# An antibody Fv against a Microcystis transposase domain

The target was a putative transposase helix-turn-helix domain-containing protein from Microcystis.

Target sequence: MEKAYSFRFYPTPEQESLLRRTLGCVRLVYNKALHLRTQAWYERQERVGYAQTSSMLTEWKKQEELNFLNEVSCVPLQQGLRHLQTAFTNFFAGRK

Starting antibody Fv: VH: EVQLVQSGAEVKKPGSSVKVSCKASGGNFRKQEISWVRQAPGQGLEWMGGIYVFFGYINYAQKFQGRVTITADESTSTAYMELSSLRSEDTAVYYCARSEAKKKPPEMSWGQGTLVTVSS VL: NFMLTQPHSVSESPGKTVTISCTRSSGSIGDDPVYWYQQRPGSAPTTVIYRDDKRASGVPDRFSGSIDSSSNSASLTISGLKTEDEADYYCQSTDDISMSRVFGGGTKLTVL

This is the structural model for those sequences.
Amino acid sequence: MEKAYSFRFYPTPEQESLLRRTLGCVRLVYNKALHLRTQAWYERQERVGYAQTSSMLTEWKKQEELNFLNEVSCVPLQQGLRHLQTAFTNFFAGRK
Amino acid sequence: EVQLVQSGAEVKKPGSSVKVSCKASGGNFRKQEISWVRQAPGQGLEWMGGIYVFFGYINYAQKFQGRVTITADESTSTAYMELSSLRSEDTAVYYCARSEAKKKPPEMSWGQGTLVTVSS
Amino acid sequence: NFMLTQPHSVSESPGKTVTISCTRSSGSIGDDPVYWYQQRPGSAPTTVIYRDDKRASGVPDRFSGSIDSSSNSASLTISGLKTEDEADYYCQSTDDISMSRVFGGGTKLTVL
Repeated sequence: MEKAYSFRFYPTPEQESLLRRTLGCVRLVYNKALHLRTQAWYERQERVGYAQTSSMLTEWKKQEELNFLNEVSCVPLQQGLRHLQTAFTNFFAGRK
Repeated sequence: EVQLVQSGAEVKKPGSSVKVSCKASGGNFRKQEISWVRQAPGQGLEWMGGIYVFFGYINYAQKFQGRVTITADESTSTAYMELSSLRSEDTAVYYCARSEAKKKPPEMSWGQGTLVTVSS
Repeated sequence: NFMLTQPHSVSESPGKTVTISCTRSSGSIGDDPVYWYQQRPGSAPTTVIYRDDKRASGVPDRFSGSIDSSSNSASLTISGLKTEDEADYYCQSTDDISMSRVFGGGTKLTVL
């Protein structure tokens, strides 16, 4: 096994709390977008893309129930939406 | 032709579990959404949950959360629904139904149903 | 999280027209596609209408679906009723928030 442990990030309690919140928000955003994109396609044959889910994320941050999403960096949230886009690209293009 | 063939009827005691299978043929199993719907005697249709096979995304009806487990096996093109802690009110015909994302027209295909009887 | 309410039963004579309603309890009926299923006694359901108003493969054009936003309902209309149309009919929609499929309570159609 490589010595990966020697290079691990050692967060402070505050940094650990932020990382945990960030991962939770990424999971929420990813699953919420996955939900919307699968529903659009399977029920309506509508292709919702990354740009649309990225725009929806902006609108979610304005909602009182979801405005806690503003407490974390937008970068990992947007990366979650890009990973989801890759999954849908594979779904449509590579499974003929 | 799209076909869903379900496992045979079962008789179960209260407190036990049942696992119903649904083998799909025709179409592309990975691109399918498989739903499970039950119907108690003389009653209407009740959605239990579903799986989007490619994404591994599973959603359960609130009523069955914690008692139902839905899975899929791509190698056998078979979906499964397991219902635990059975009660007499779980006596019903259990259907699988599939919607293929690229099928035209987009219509749902239903399995033949599996009668599960829960009796003491 | 919403309910779909259908009349328990409807009846009409052969050759006539019947409409089966499907009223959504909360949220807009137009937000999510509506499906209609036919179930004859002892049989699995089959799809008759998908995405509000589109007929499934092999369904006669005397079956039609519609949406009425003002009453927050969907309707299945069967014209030129035949005795073979005697069945239970279910509407179904989807709650986009929970990804739950919601079925109406079903309507027994009797053709007298």

The site spanned two helical stretches of the target, L34 to R44 and A87 to F92, and the loops after them. The heavy chain covered a largely hydrophobic face, while the light chain met polar residues including H35, E43 and R44. Numbering is sequential along each chain. Binding was never measured, and all structures and outcomes here are computed predictions. Each design was made from, and compared with, the best one so far, called the parent.

## The rim and the aromatic face

The first design, heavy-chain R30S with light-chain D96N, was predicted to bind better. In CDR-H1, R30 had grazed target R95, and serine grazed K96 instead. In CDR-L3, asparagine kept the backbone hydrogen bond to target H35 but gave up the aspartate's packing against Q39 and salt bridge with R44. Light-chain I97 also lost its backbone hydrogen bond to H35. These losses did not explain the gain, and neither mutation could be credited alone. Both were carried forward.

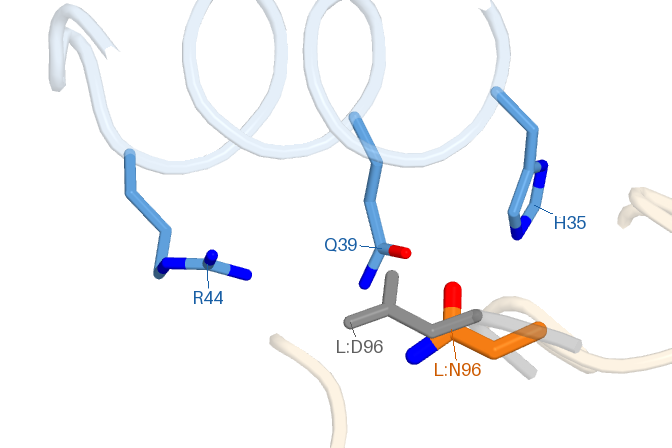
Light-chain D96N beside target H35, Q39 and R44, with the old side chain gray, the new one orange and target residues blue. The close-ups each come from a single predicted structure, whose polar contacts are dashed; only those that persist from model to model count as bonds in the text.

Heavy-chain F54S with light-chain P33N ranked far worse than the parent. F54, in CDR-H2, had rested against target N90 and F91, whereas P33, in CDR-L1, had only brushed E43. The mutant could not be placed reliably on the target. Loss of the aromatic ring seemed the likelier cause, although the pairing left this open.

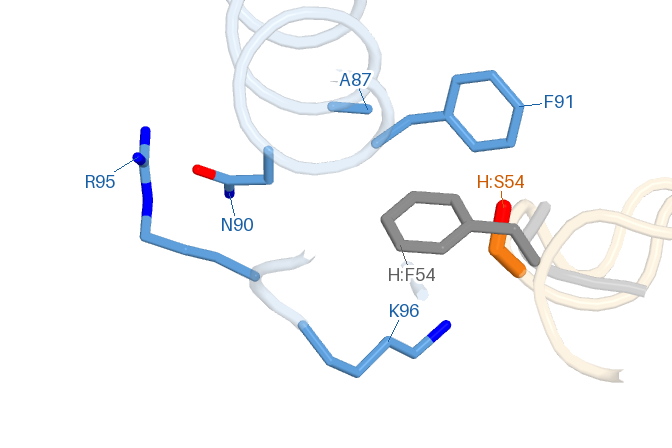
Heavy-chain F54S with target A87, N90, F91, R95 and K96.

## The base of CDR-H3

Heavy-chain M108I left predicted binding about the same and was not kept. Neither side chain made lasting contact with the target, consistent with a neutral hydrophobic exchange outside the interface.

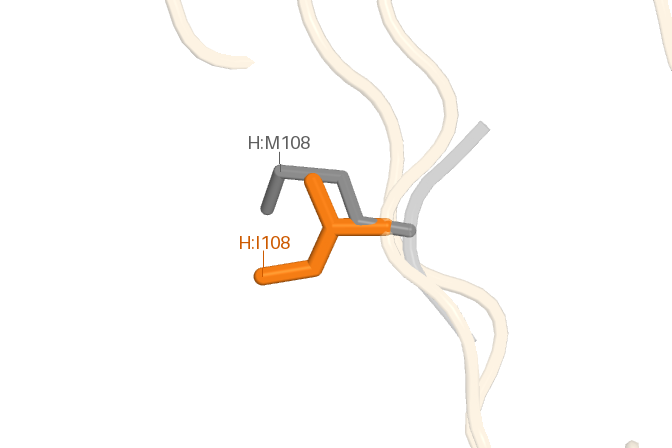
Heavy-chain M108I, with no target residue near enough to be drawn.

Heavy-chain S99D was predicted to diminish binding. Serine and aspartate both only skimmed target Y42, and elsewhere light-chain R51 gained packing against E43. The new carboxylate may have paid the cost of shedding water without finding a partner on the target.

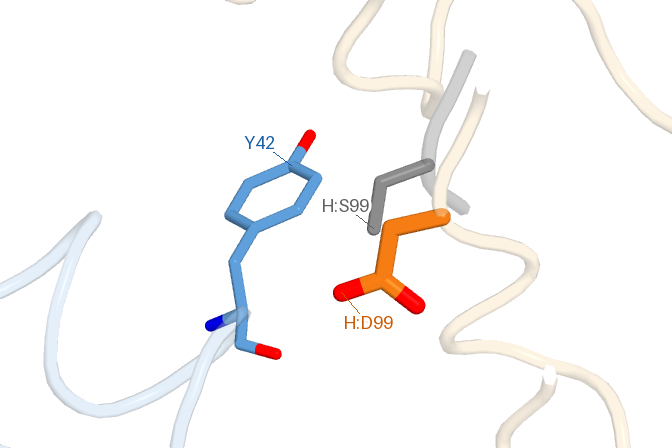
Heavy-chain S99D near target Y42.

## The tip of CDR-H2

The design combining heavy-chain F55V and light-chain R101I was predicted to bind far worse. F55 had bridged the two target helices, touching L34 and T38 on one and A87, F88 and F91 on the other. R101, in CDR-L3, had formed a salt bridge with target E43. No dependable pose emerged, and the damage could not be divided between the lost ring and the lost charge.

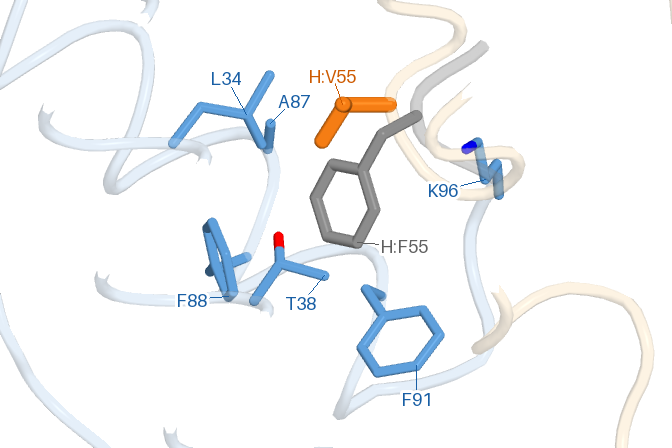
Heavy-chain F55V among target L34, T38, A87, F88, F91 and K96.

Heavy-chain F55Y, made alone, also ranked far worse. The phenylalanine's seat between the helices gave way to an uncertain pose. Tyrosine adds only a hydroxyl, which suggested that this hydrophobic pocket lacked either the room or a hydrogen-bond partner for it.

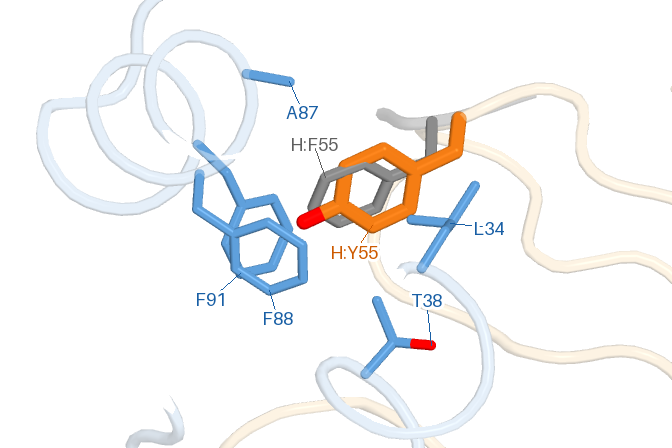
Heavy-chain F55Y among target L34, T38, A87, F88 and F91.

Next door, heavy-chain F54D was predicted to diminish binding sharply. A small, charged side chain replaced the ring that had covered target N90 and F91, and the complex could no longer be modelled with confidence. Together with the earlier serine design, this pointed to a need for a broad nonpolar surface here.

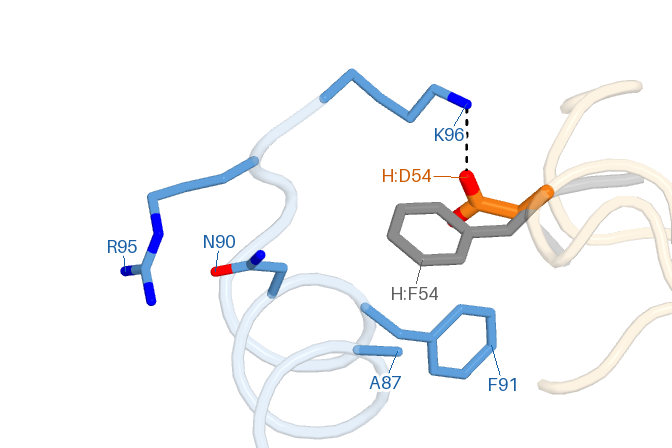
Heavy-chain F54D with target A87, N90, F91, R95 and K96.

## Around target W41, Y42 and E43

Light-chain Y35W ranked level with the parent and was not adopted. Both CDR-L1 residues hydrogen-bonded to target E43. An indole NH can donate a hydrogen bond much as a tyrosine hydroxyl does, and the larger ring apparently added nothing.

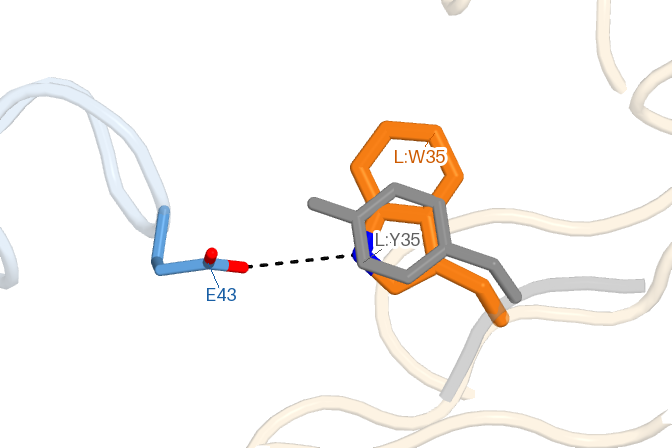
Light-chain Y35W beside target E43.

With heavy-chain A101Y, the Fv was predicted to bind worse. This CDR-H3 alanine already lay against target W41 and Y42, and tyrosine reached only the same residues. Its bulk may have been awkward in a space that a methyl group filled adequately.

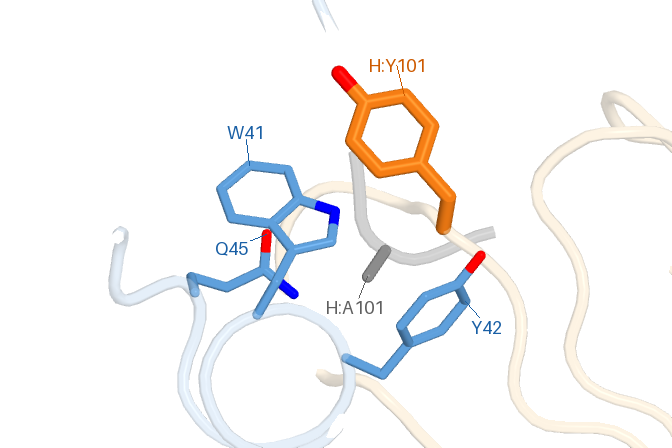
Heavy-chain A101Y with target W41, Y42 and Q45.

Heavy-chain A101M likewise ranked worse. Methionine kept the contacts with target W41 and Y42 and extended to T38 and F91. Elsewhere, heavy-chain Y57 met target N31, light-chain R51 met E43, and light-chain N96 gained a hydrogen bond to H35. More contacts thus did not mean a better design, and both substitutions suggested a preference for a small side chain.

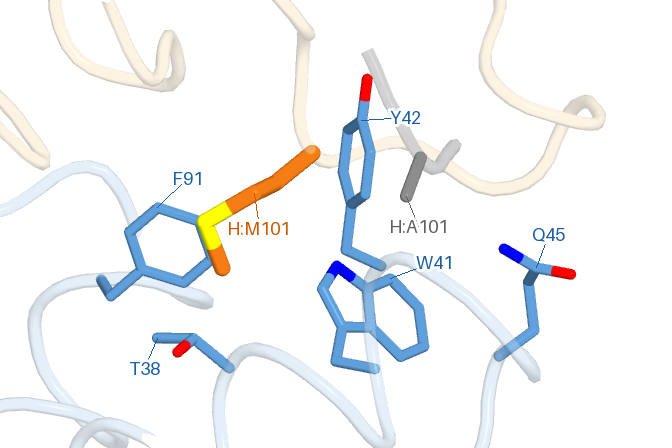
Heavy-chain A101M with target T38, W41, Y42, Q45 and F91.

## CDR-H2 across the helices

Predicted binding fell steeply with heavy-chain F55N. Where phenylalanine had nestled among target L34, T38, A87, F88 and F91, asparagine yielded no trustworthy pose. Its small polar amide was presumably a poor match for that surface, in line with the earlier sensitivity to size and polarity.

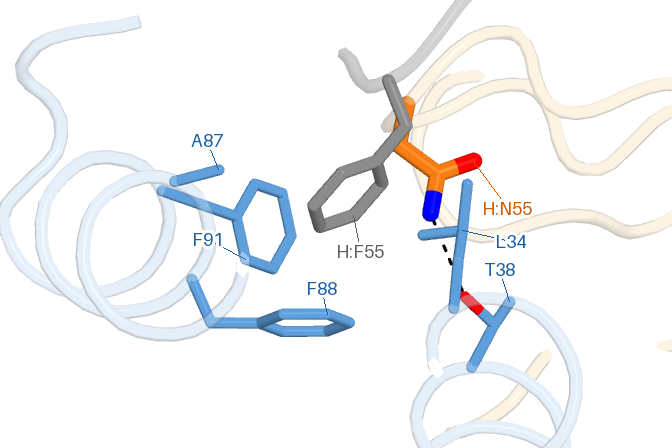
Heavy-chain F55N among target L34, T38, A87, F88 and F91.

Heavy-chain Y52R was predicted to bind worse than the parent. Arginine preserved the tyrosine's packing against target T38 and Y42 and added a hydrogen bond to T38, but heavy-chain E33 now lay close to the like-charged target E43. That repulsion, or the exchange of a rigid ring for a flexible charged chain, may have outweighed the new bond.

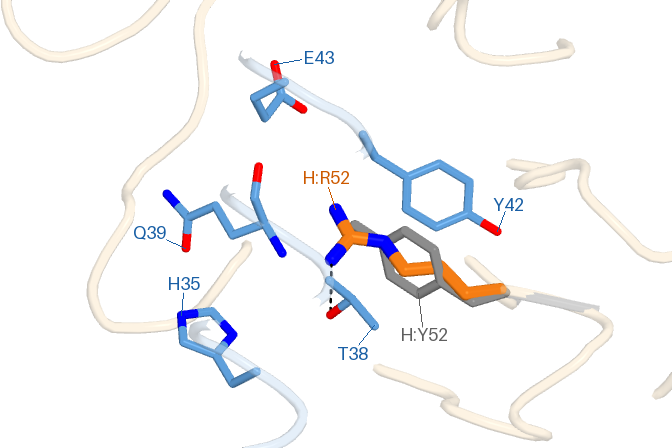
Heavy-chain Y52R with target H35, T38, Q39, Y42 and E43.

## The polar patch from Q39 to R44

Light-chain T94P was predicted to boost binding and became part of the parent. In CDR-L3, threonine had grazed target E43, while proline grazed Q39. Light-chain N96 gained a hydrogen bond to target H35, although heavy-chain E33 again approached E43. Since proline restricts the backbone and made so little contact, the benefit probably came through the shape of the loop.

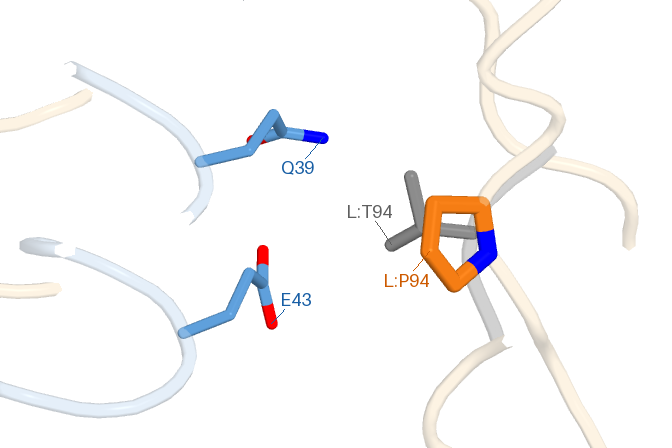
Light-chain T94P near target Q39 and E43.

Light-chain D32E made no appreciable difference to the ranking and was set aside. The CDR-L1 aspartate had no persistent target contact, and the longer glutamate only just reached R44, apparently too marginally to matter.

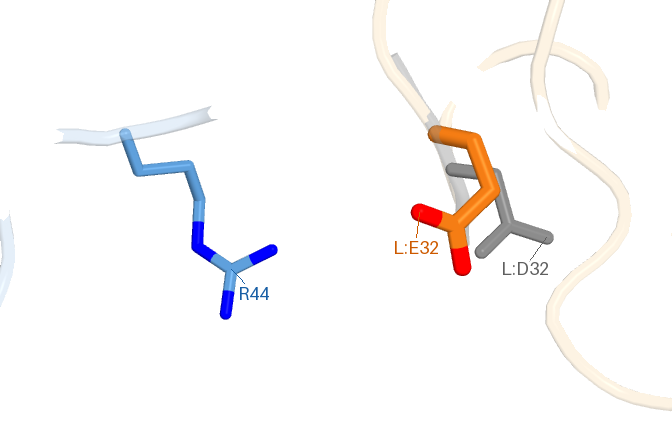
Light-chain D32E near target R44.

Heavy-chain E33L ranked better and was carried forward. In CDR-H1, glutamate had leaned on target Y42 while holding its negative charge near E43. Leucine retained the packing without the charge. Relief of repulsion was a plausible reason for the gain, as was a nonpolar side chain's better fit against an aromatic ring.

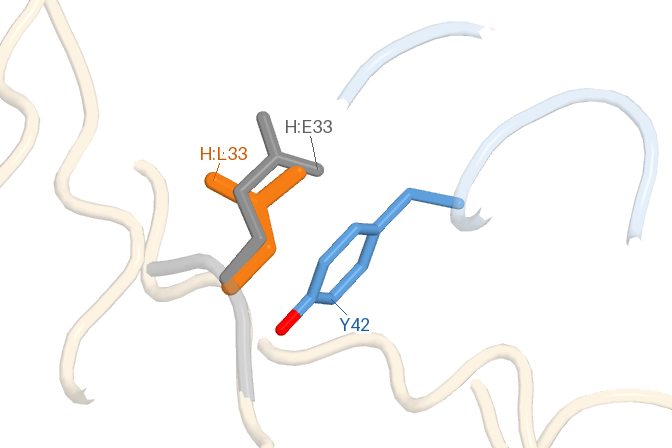
Heavy-chain E33L against target Y42.

## The flanks at H35 and F91

Heavy-chain Y57D was predicted to bind far worse. Like the CDR-H2 tyrosine, aspartate touched target L34 and H35 and hydrogen-bonded to H35, and it added a bond to T38. The surrounding interface, however, shifted. Light-chain D32 gained a salt bridge and P33 gained packing, both with target R44, while light-chain N96 traded its hydrogen bond to H35 for a backbone bond to Q39. Heavy-chain Y52 lost the hydrogen bond to Q39 that it had in the parent, and heavy-chain F54 lost contact with N90. The tyrosine ring may have helped seat the whole loop in a way that the new polar contacts could not replace.

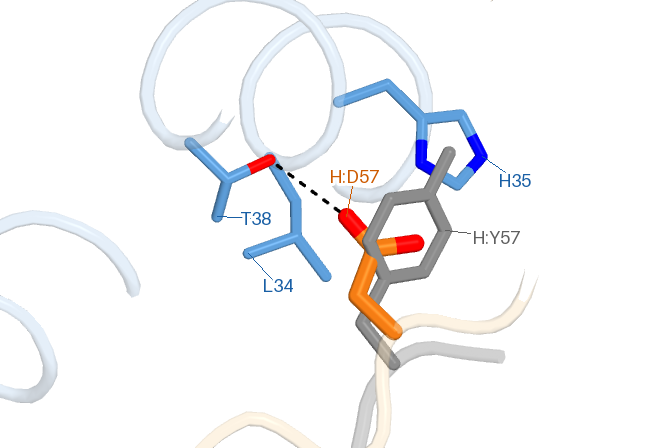
Heavy-chain Y57D with target L34, H35 and T38.

Heavy-chain K31R ranked about the same as the parent, so lysine stayed. Either CDR-H1 residue made a backbone hydrogen bond to target Y42, lay against F91 and hydrogen-bonded to the F91 backbone. The two long, basic side chains appeared interchangeable.

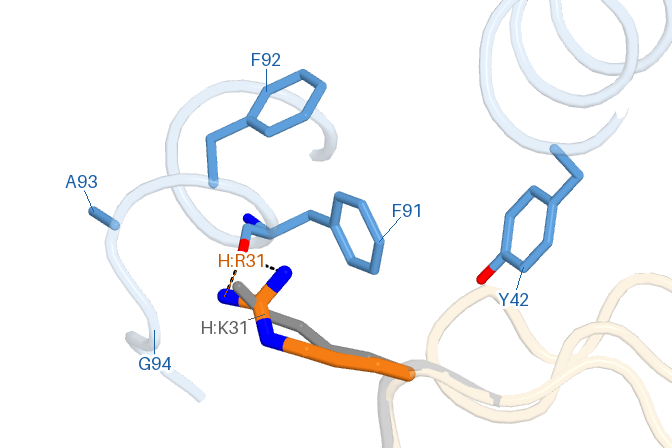
Heavy-chain K31R with target Y42, F91, F92, A93 and G94.

Heavy-chain K31R/L33E was predicted to diminish binding. Arginine again reproduced the lysine's contacts. The restored glutamate still touched target Y42 but brought its charge back near E43, and heavy-chain A101 lost a backbone hydrogen bond to target Q45. Because K31R alone had been neutral, the decline was most reasonably assigned to L33E.

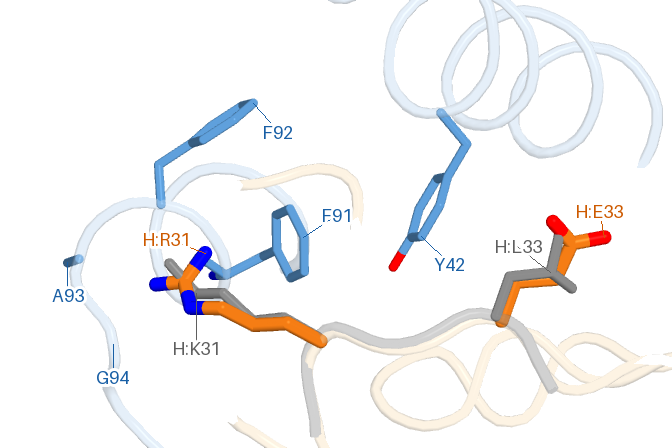
Heavy-chain K31R/L33E with target Y42, F91, F92, A93 and G94.

## The interface as a whole

The best design carried heavy-chain R30S/E33L and light-chain T94P/D96N. It ranked far better than the starting Fv, and its interface was predicted with confidence.

Final sequence: VH: EVQLVQSGAEVKKPGSSVKVSCKASGGNFSKQLISWVRQAPGQGLEWMGGIYVFFGYINYAQKFQGRVTITADESTSTAYMELSSLRSEDTAVYYCARSEAKKKPPEMSWGQGTLVTVSS VL: NFMLTQPHSVSESPGKTVTISCTRSSGSIGDDPVYWYQQRPGSAPTTVIYRDDKRASGVPDRFSGSIDSSSNSASLTISGLKTEDEADYYCQSPDNISMSRVFGGGTKLTVL

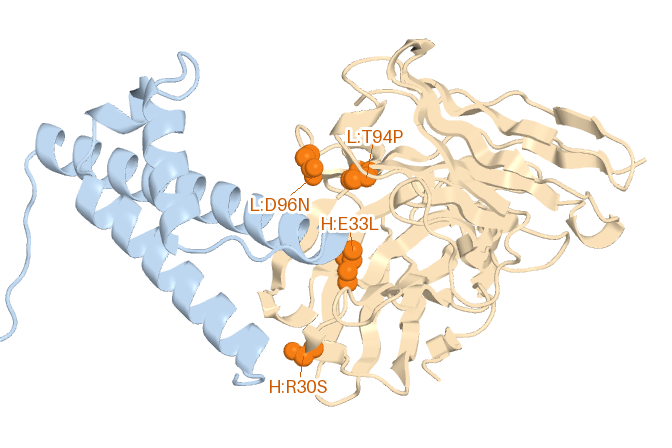
The final complex, with the target pale blue, the binder pale orange and the side chains that differ from the start as orange spheres.

The predictions favored an aromatic CDR-H2, with heavy-chain F55 between the target helices, F54 over N90, F91 and K96, Y57 against L34 and H35, and Y52 against T38 and Y42. Around target Y42, they preferred a small alanine at heavy-chain position 101 and an uncharged leucine at 33, and accepted lysine or arginine at 31.

On the polar side, they favored proline at light-chain position 94 and accepted either tyrosine or tryptophan at 35 as a hydrogen-bond donor to target E43. Light-chain N96 bonded to target H35, and salt bridges joined light-chain R101 to E43 and heavy-chain framework E74 to K96, although none of these was tested alone.

The changes to avoid, by these predictions, were smaller or more polar replacements for the CDR-H2 rings, even an added hydroxyl at heavy-chain 55, along with extra bulk at heavy-chain 101 and acidic side chains at heavy-chain 33 or 99.